# Changes to a minibinder against a Ligilactobacillus pRiA4b Orf3-like protein

The target is the plasmid pRiA4b Orf3-like domain-containing protein from Ligilactobacillus.

Target sequence: MAKEKVYRFRADLKGAKPPVWRRFEVSGEQTLKQLAAQLMAIFEMEGKHMYSLTELVGDQFRREYRQRQKADPSLPELGPFDERIKNIGYDLGVDDPEDTLHWSQNLVKPGTTKLSETFAQVGSKFRFEYDFTADWEVSLKVEKVAKIEVDHEDLPRVLKGKGAGILEGLGDLEGLLDFDDDLDEDEFDLEAANVMIKEAGGF

Starting binder: GLTPEEIAEELRRVGLATADAYVERTGNPDAEARIVKQFLDLAGLRGATASREEAIELVVERLTPSDLLEVIAEMRRFIESR

Here is the predicted structure of the unmutated complex.
């Protein structure tokens, strides 16, 4: 065993009722590209649509600025291009970086960036978007960052969750196999989630 | 300089050209939805549903003329970056 800088995330599928969420842990030595693959795995997305991963550092600044504006109404409004409200988009190989829309309120960094090289700390947030037609959004929050003793092979891992993901691959099988759709399909299967997150790879 | 109405009309023109260029360059079935979402996000309406024309009009309505000029500059840079 070795000490690893381990990040615990809470990930919520936005708008899902009842709630759909995962709590999982990853090595800080993994990349943002690997994080995206793990998110697709644990929410059962096949990766056949466009997707993006954004570190919400600018949104954090805007929230803090808004609190300061409540205390001091003379503070000016932030323009849409203020450098302090820019988030960080990670290049996951989905788009050509030179064709990226620069008004998207994002700075761009390589998807090969390690998680430990980001600004992430407890309370930090990311946004993962999948399938811009269906508009799936996963909200991530860092719950814990700690150096802990783990076997390299124990990460990534899922600690807990609730609800079925989007079941992109299962929909195809249901058409062929005549499933009974009422049987516990809304339930979260921790063992299956751990198989899927480890098959997505990572550290 | 330009009047506010002239700025609005330029944003509409360049916005449609930007959407066309993005969809063409990206070549992905999701590209239309993505560019519309980016216009809506710029207008502060991230969760809304709109056509590209409606989303562009919302940008025109919700941003100041000064901000629209900055958006126009970014759109022109994108179009010319080929």
């Amino acid at each position: 065993m070795a000490k690893e800088k381990v990040y615990r995330f809470r990930a919520d599928l936005k708008g899902a009722k009842p709630p759909v969420w995962r709590r999982f842990e990853v090595s800080g030595e993994q990349t943002l590209k690997q994080l995206a693959a793990q998110l697709m795995a644990i929410f059962e997305m096949e990766g056949k649509h466009m997707y993006s991963l954004t570190e919400l550092v600018g949104d954090q600044f805007r929230r803090e600025y808004r609190q300061r504006q409540k205390a001091d109404p003379s503070l000016p409004e932030l323009g849409p291009f203020d450098e302090r409200i820019k988030n960080i988009g990670y290049d996951l190989g989905v788009d050509d970086p030179e064709d990226t829309l620069h008004w998207s309120q994002n700075l761009v960094k390589p998807g090969t960036t390690k998680l430990s090289e980001t600004f992430a700390q407890v309370g930090s947030k990311f946004r993962f978007e999948y399938d811009f037609t269906a508009d799936w959004e996963v909200s991530l929050k860092v719950e814990k960052v700690a150096k802990i003793e783990v076997d390299h092979e124990d990460l990534p891992r899922v600690l807990k969750g609730k609800g079925a993901g989007i079941l992109e691959g299962l929909g195809d099988l249901e058409g062929l196999l005549d499933f009974d759709d009422d049987l516990d399909e809304d339930e979260f299967d921790l063992e299956a989630a751990n198989v899927m997150i480890k098959e997505a790879g990572g550290f | 300089g330009l009047t506010p109405e002239e700025i609005a009309e330029e944003l509409r023109r360049v916005g449609l050209a930007t959407a066309d260029a993005y969809v063409e360059r990206t070549g992905n079935p999701d590209a239309e939805a993505r560019i519309v979402k980016q216009f809506l996000d710029l207008a502060g309406l991230r969760g809304a549903t709109a056509s590209r024309e409606e989303a562009i009009e919302l940008v025109v309505e919700r941003l100041t003329p000064s901000d629209l000029l900055e958006v126009i500059a970014e759109m022109r840079r994108f179009i010319e970056s080929r």

All structures and shifts in binding here are predictions, not measurements.

## 1. R34E

R34E: a far worse binder than the starting design, by prediction. Binder Arg34, on helix 2, lies against target Met50 and Phe132 and forms a salt bridge with Asp95. The mutant cannot be placed reliably on the target, plausibly because glutamate turns attraction to this acidic patch into repulsion.

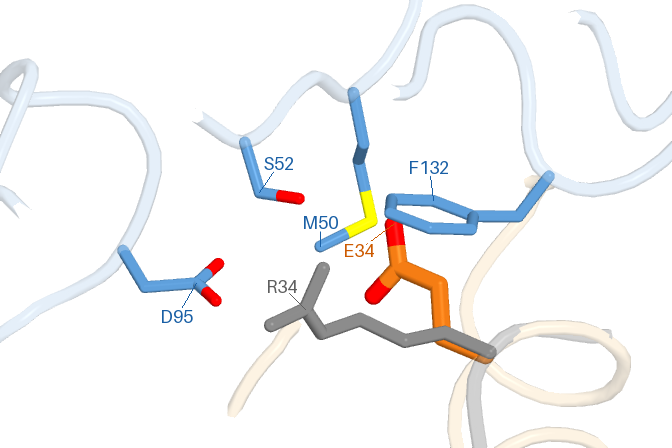
R34E, overlaid on the earlier design's pose, with the old side chain gray, the new one orange, and target Met50, Ser52, Asp95 and Phe132 blue. Throughout, dashed lines are the polar contacts of just the one model drawn; the discussion ignores those that don't recur across predictions.

## 2. E74S

The predicted effect of E74S on target engagement is negligible, so the starting design remains the current lead. On helix 4, binder Glu74 touches target His102 and Trp103, while serine keeps only Trp103. Contacts with target Asp99 also disappear elsewhere, apparently at little cost.

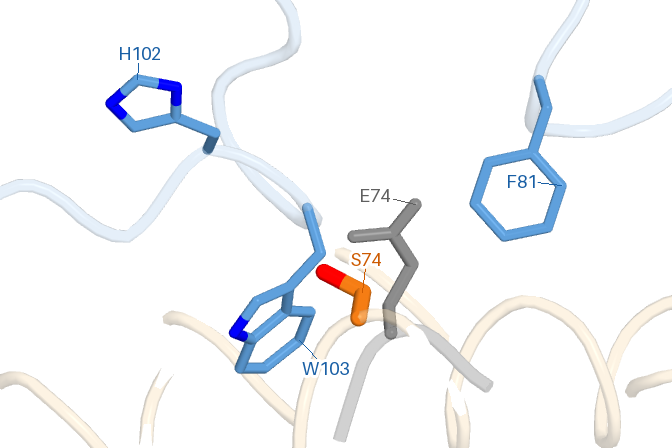
E74S beside target Phe81, His102 and Trp103.

## 3. D30P/R34Y/E70Y

D30P/R34Y/E70Y is computed to bind more weakly than the current lead. Binder Pro30 still touches target Met50 but loses aspartate's hydrogen bonds to His49 and the Met50 backbone. Binder Tyr34 trades the salt bridge with target Asp95 for a hydrogen bond to Asp91, while position 70 stays against target Phe81. Either helix 2 change could account for the decline.

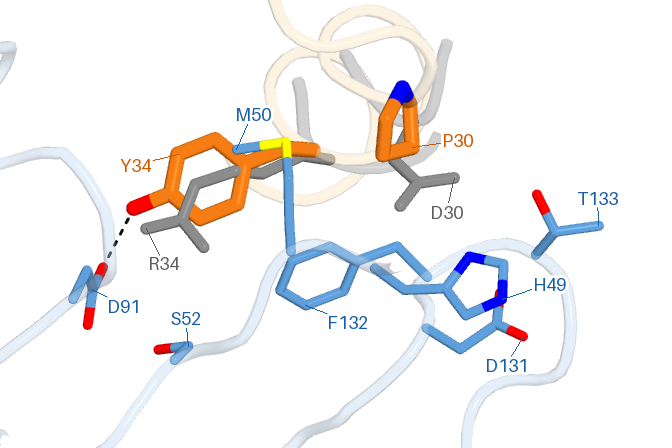
R34Y and D30P near target His49, Met50, Asp91 and Phe132.

## 4. D30R

The modelled complex with D30R is far less tight than the current lead's. Binder Asp30, on helix 2, hydrogen-bonds to target His49 and the Met50 backbone, whereas the mutant has no dependable placement. Arginine is bulky and cannot accept hydrogen bonds as a carboxylate does, which probably makes it a poor fit.

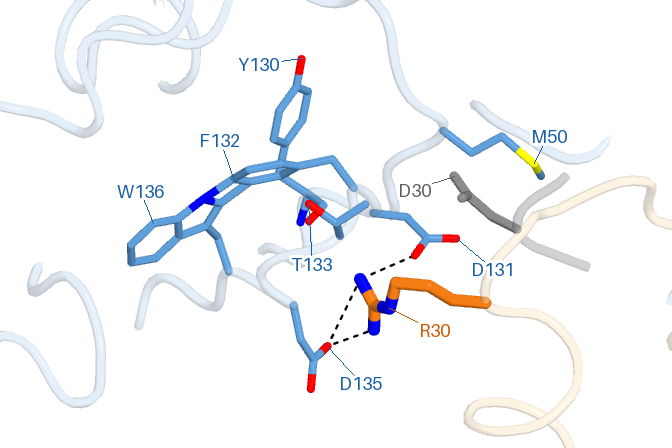
D30R with target Met50, Asp131, Phe132 and Asp135.

## 5. D30S/D67S

D30S/D67S: a worse predicted binder. Binder Ser30 touches target Phe132 instead of bonding to His49 and Met50, and the binder shifts position. On helix 4, Ser67 preserves the contact with target Pro80. Serine may be too short at position 30, though neither change is tested alone.

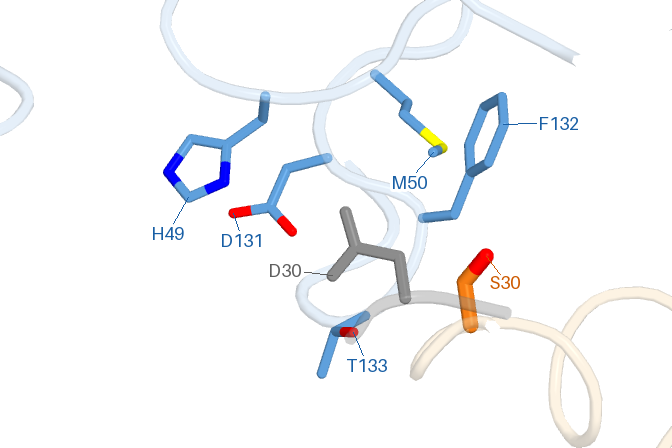
D30S with target His49, Met50 and Phe132.

## 6. Y22H/R25Y/R46N

With Y22H/R25Y/R46N, computed target engagement is reduced. Binder loop residue Arg46 pairs with target Glu129 and Glu137, whereas asparagine finds no lasting partner. On helix 1, Tyr25 gives up the salt bridge to target Asp99, and His22 loses tyrosine's faint contacts. Removing the charge facing the glutamates is a likely, but unisolated, cause.

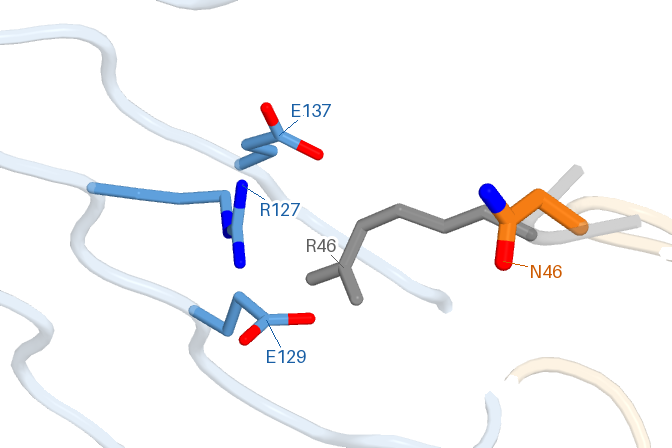
R46N opposite target Arg127, Glu129 and Glu137.

## 7. K37V/D67V/M75K

K37V/D67V/M75K is expected to bind more weakly than the current lead. Binder Val37 retains target Phe132 but loses lysine's salt bridges to Glu129 and Asp135. Binder Val67 still meets target Pro80, and Lys75 brings a charge against target Leu101 and Trp103, where methionine touched the tryptophan. Both the lost pairing and the charge on a hydrophobic surface could contribute.

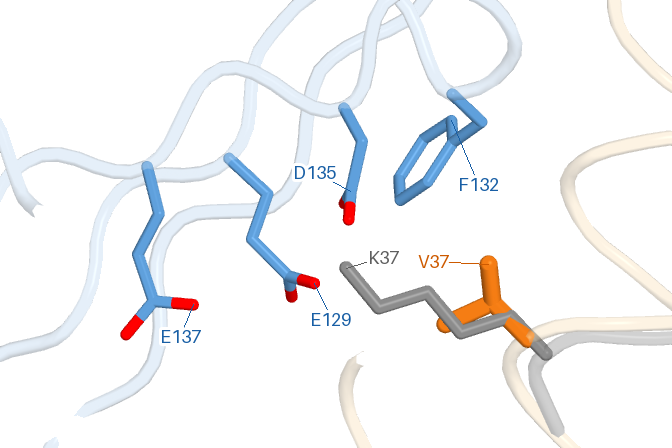
K37V near target Glu129, Phe132 and Asp135.

## 8. A33T/F78V

The A33T/F78V complex is predicted to hold less tightly. Binder Phe78, on helix 4, spans target Asp99, Thr100 and Leu101, but valine reaches only Leu101. Binder Thr33 touches target Phe132 as alanine does. The reduced coverage of the target loop is the more visible explanation, though threonine may share the cost.

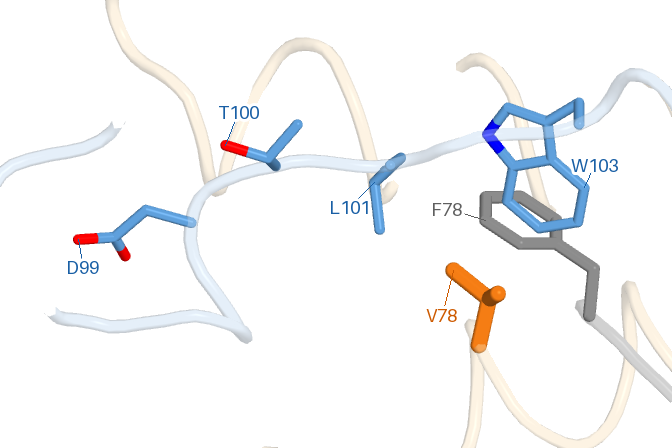
F78V beside target Asp99, Thr100, Leu101 and Trp103.

## 9. D30E

D30E: a better predicted binder, which becomes the current lead. Binder Glu30 keeps the hydrogen bonds to target His49 and the Met50 backbone, adds one to the Phe132 backbone, and rests against His49 and Asp131. The extra methylene seems to give useful reach, outweighing both the nearby negative charge of target Asp131 and the loss of binder Arg25's salt bridge.

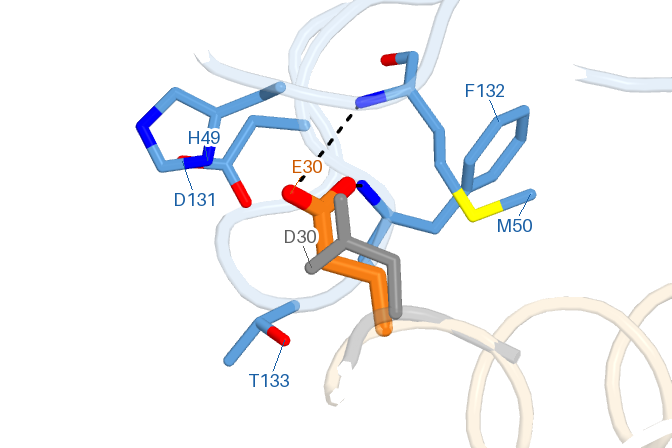
D30E among target His49, Met50, Asp131 and Phe132.

## 10. T18I/E30R

T18I/E30R sharply reduces predicted engagement, and no trustworthy pose emerges. In the current lead, binder Thr18 only grazes target Leu101 and Trp103, while binder Glu30 is held by hydrogen bonds. Given the similar result with D30R, arginine is the likelier cause.

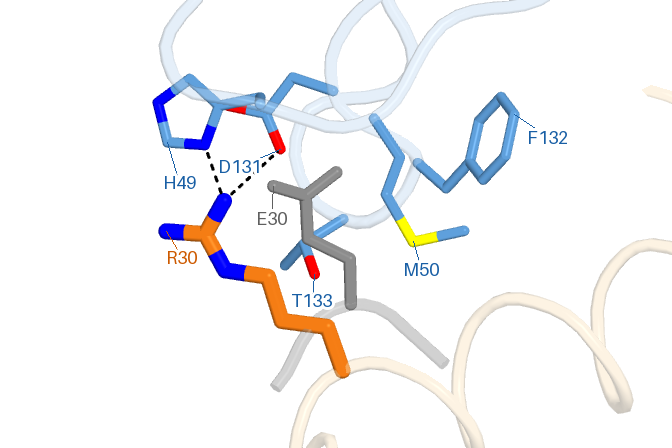
E30R with target His49, Met50, Asp131 and Phe132.

## 11. N28H/V71F

N28H/V71F is computed to bind more strongly, and both changes carry forward. Binder Phe71, on helix 4, keeps valine's contact with target Phe81 and extends to Trp103. Binder loop residue His28 meets target Met50 as asparagine does, and binder Arg34 gains a salt bridge to target Asp91. Added aromatic packing may help, but the two changes are not separated.

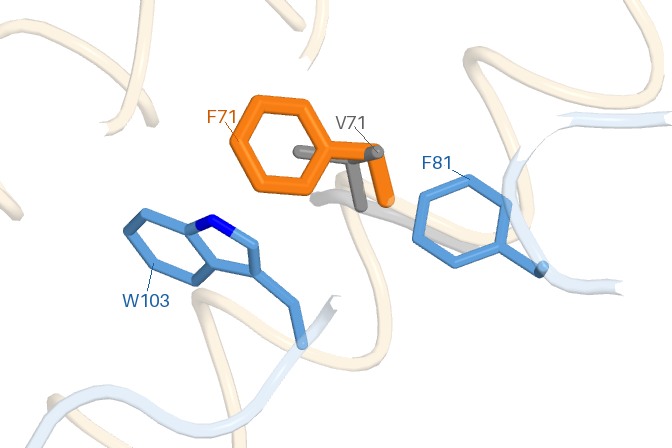
V71F with target Phe81 and Trp103.

## 12. T49R

The modelled T49R complex is about as tight as the current lead's, and the mutant is set aside. Binder loop residue Thr49 has no persistent contact, and arginine merely brushes target Thr133 and Asp135. A positive charge near an acid seems to add little without a salt bridge.

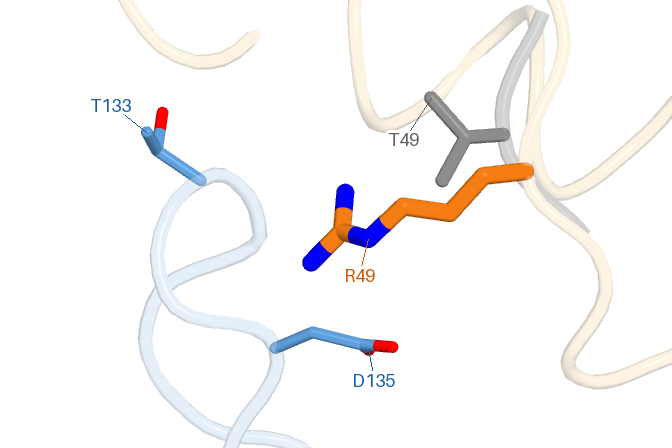
T49R near target Thr133 and Asp135.

## 13. L11V/T26I/T49R

L11V/T26I/T49R: a better binder by prediction, and now the current lead. On helix 1, Ile26 replaces threonine against target Met50, a plausibly better hydrophobic match. Positions 11 and 49 lack stable target contacts before and after. Binder Gln38 gains a hydrogen bond to target Ser104, and binder Leu42 regains target Trp103 as binder Phe71 loses it. Since T49R alone is neutral, the gain probably involves L11V or T26I.

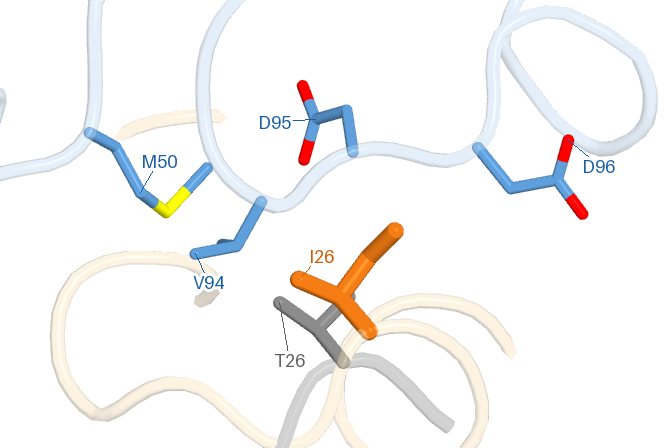
T26I beside target Met50, Val94, Asp95 and Asp96.

## 14. E30D/R82N

Predicted engagement with E30D/R82N falls below the current lead's. Binder Asp30 still bonds to target His49 and Met50 but no longer reaches the Phe132 backbone. At the binder's end, Asn82 skims target Asp99, where arginine has no regular partner. The result mirrors D30E, suggesting again that length matters at position 30.

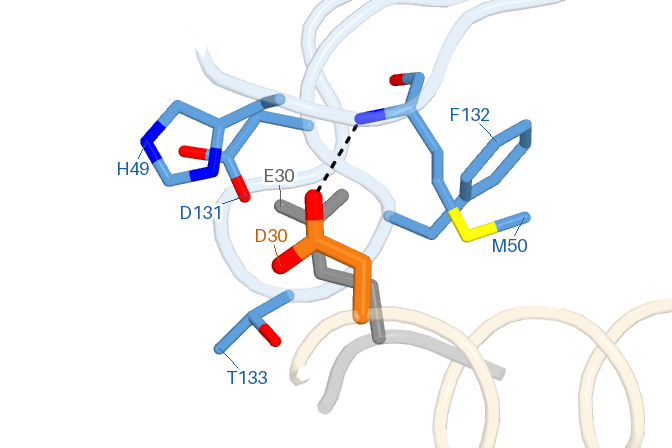
E30D with target His49, Met50, Asp131 and Phe132.

## 15. E30P

E30P is expected to bind far more weakly than the current lead. Proline loses all of glutamate's hydrogen bonds to the target and touches only its Phe132. Binder Ile26 also leaves target Met50, and binder Ala33 and Lys37 leave target Phe132, so the disruption appears to spread to the surrounding packing.

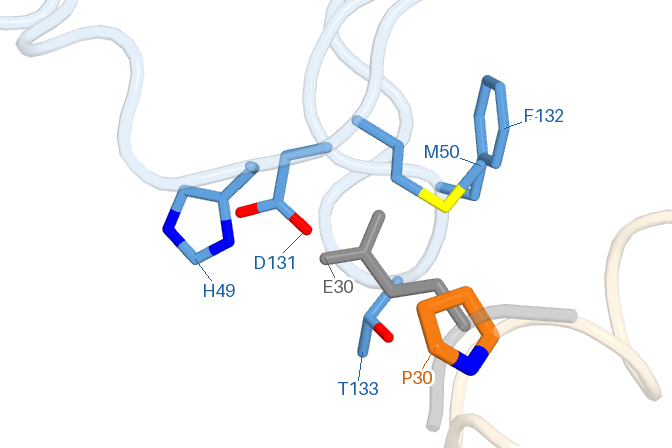
E30P with target His49, Met50 and Phe132.

## 16. Y22L/Q38L/R49A

The Y22L/Q38L/R49A complex is computed to be much less tight. Binder Leu22 keeps tyrosine's contact with target Leu101 and adds Thr100. Binder Leu38 meets target Trp103, giving up glutamine's contact with Leu101 and hydrogen bond to Ser104. Position 49 remains unengaged. The lost bond may matter, but the contacts do not explain so large a drop.

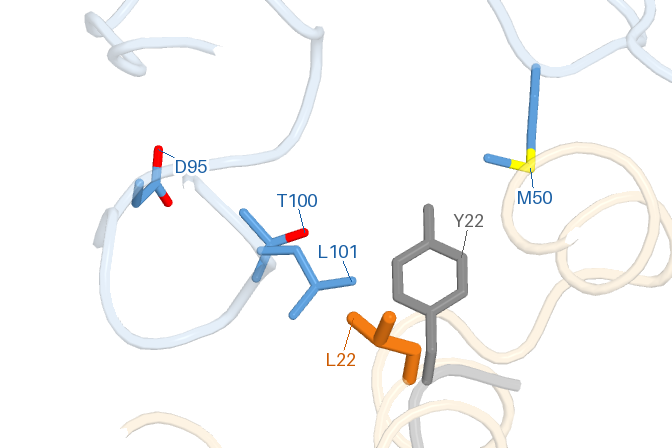
Y22L near target Met50, Asp95, Thr100 and Leu101.

## 17. L63I

L63I: a worse predicted binder, so the current lead stands. Binder loop residue Leu63 sits against target Pro80, which isoleucine hardly reaches, and binder Gln38 loses its bond to target Ser104. With hydrophobicity nearly unchanged, side-chain shape is the probable difference.

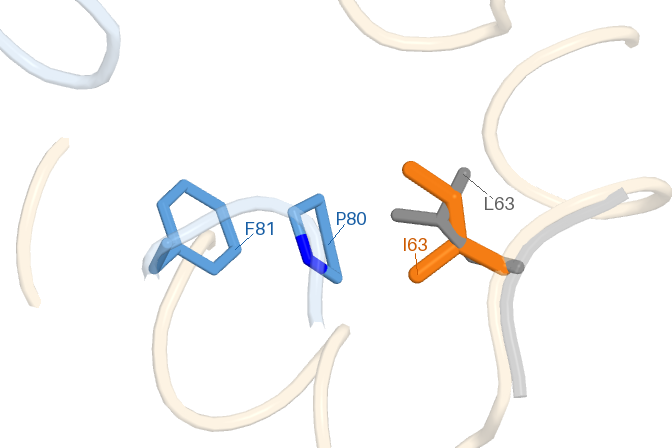
L63I beside target Pro80 and Phe81.

## The resulting design

The best design carries L11V/T26I/N28H/D30E/T49R/V71F. It is predicted to bind far better than the start, with a confidently modelled interface.

Final binder: GLTPEEIAEEVRRVGLATADAYVERIGHPEAEARIVKQFLDLAGLRGARASREEAIELVVERLTPSDLLEFIAEMRRFIESR

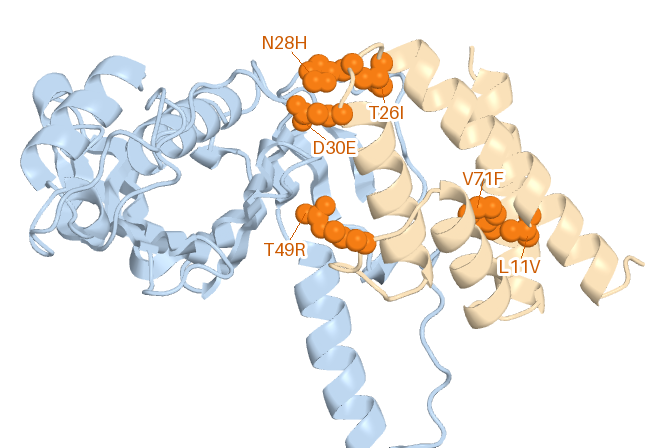
The whole final complex, with the target pale blue, the binder pale orange, and side chains that differ from the start as orange spheres.

## What this target wants

The predictions most clearly favor glutamate at binder position 30, where it reaches target His49 and the backbones of Met50 and Phe132. Aspartate is second best, and arginine and proline are strongly disfavored.

They also favor positive side chains facing the target's acids: binder Arg34 near target Asp91 or Asp95, Lys37 with target Glu129 and Asp135, and Arg46 with target Glu129 and Glu137. Of these, only position 34 is tested alone.

Hydrophobic packing completes the modelled interface, with binder Ile26 on target Met50, Leu63 on target Pro80, Phe71 on target Phe81, and Phe78 across target Thr100, Leu101 and Trp103. Binder Gln38 adds a hydrogen bond to target Ser104. Except for Leu63, these preferences are inferred from combined changes.

Overall, the predictions argue against reversing or removing the helix 2 and Arg46 charges, shrinking Phe78, putting a charge at position 75, or treating leucine and isoleucine as interchangeable at position 63.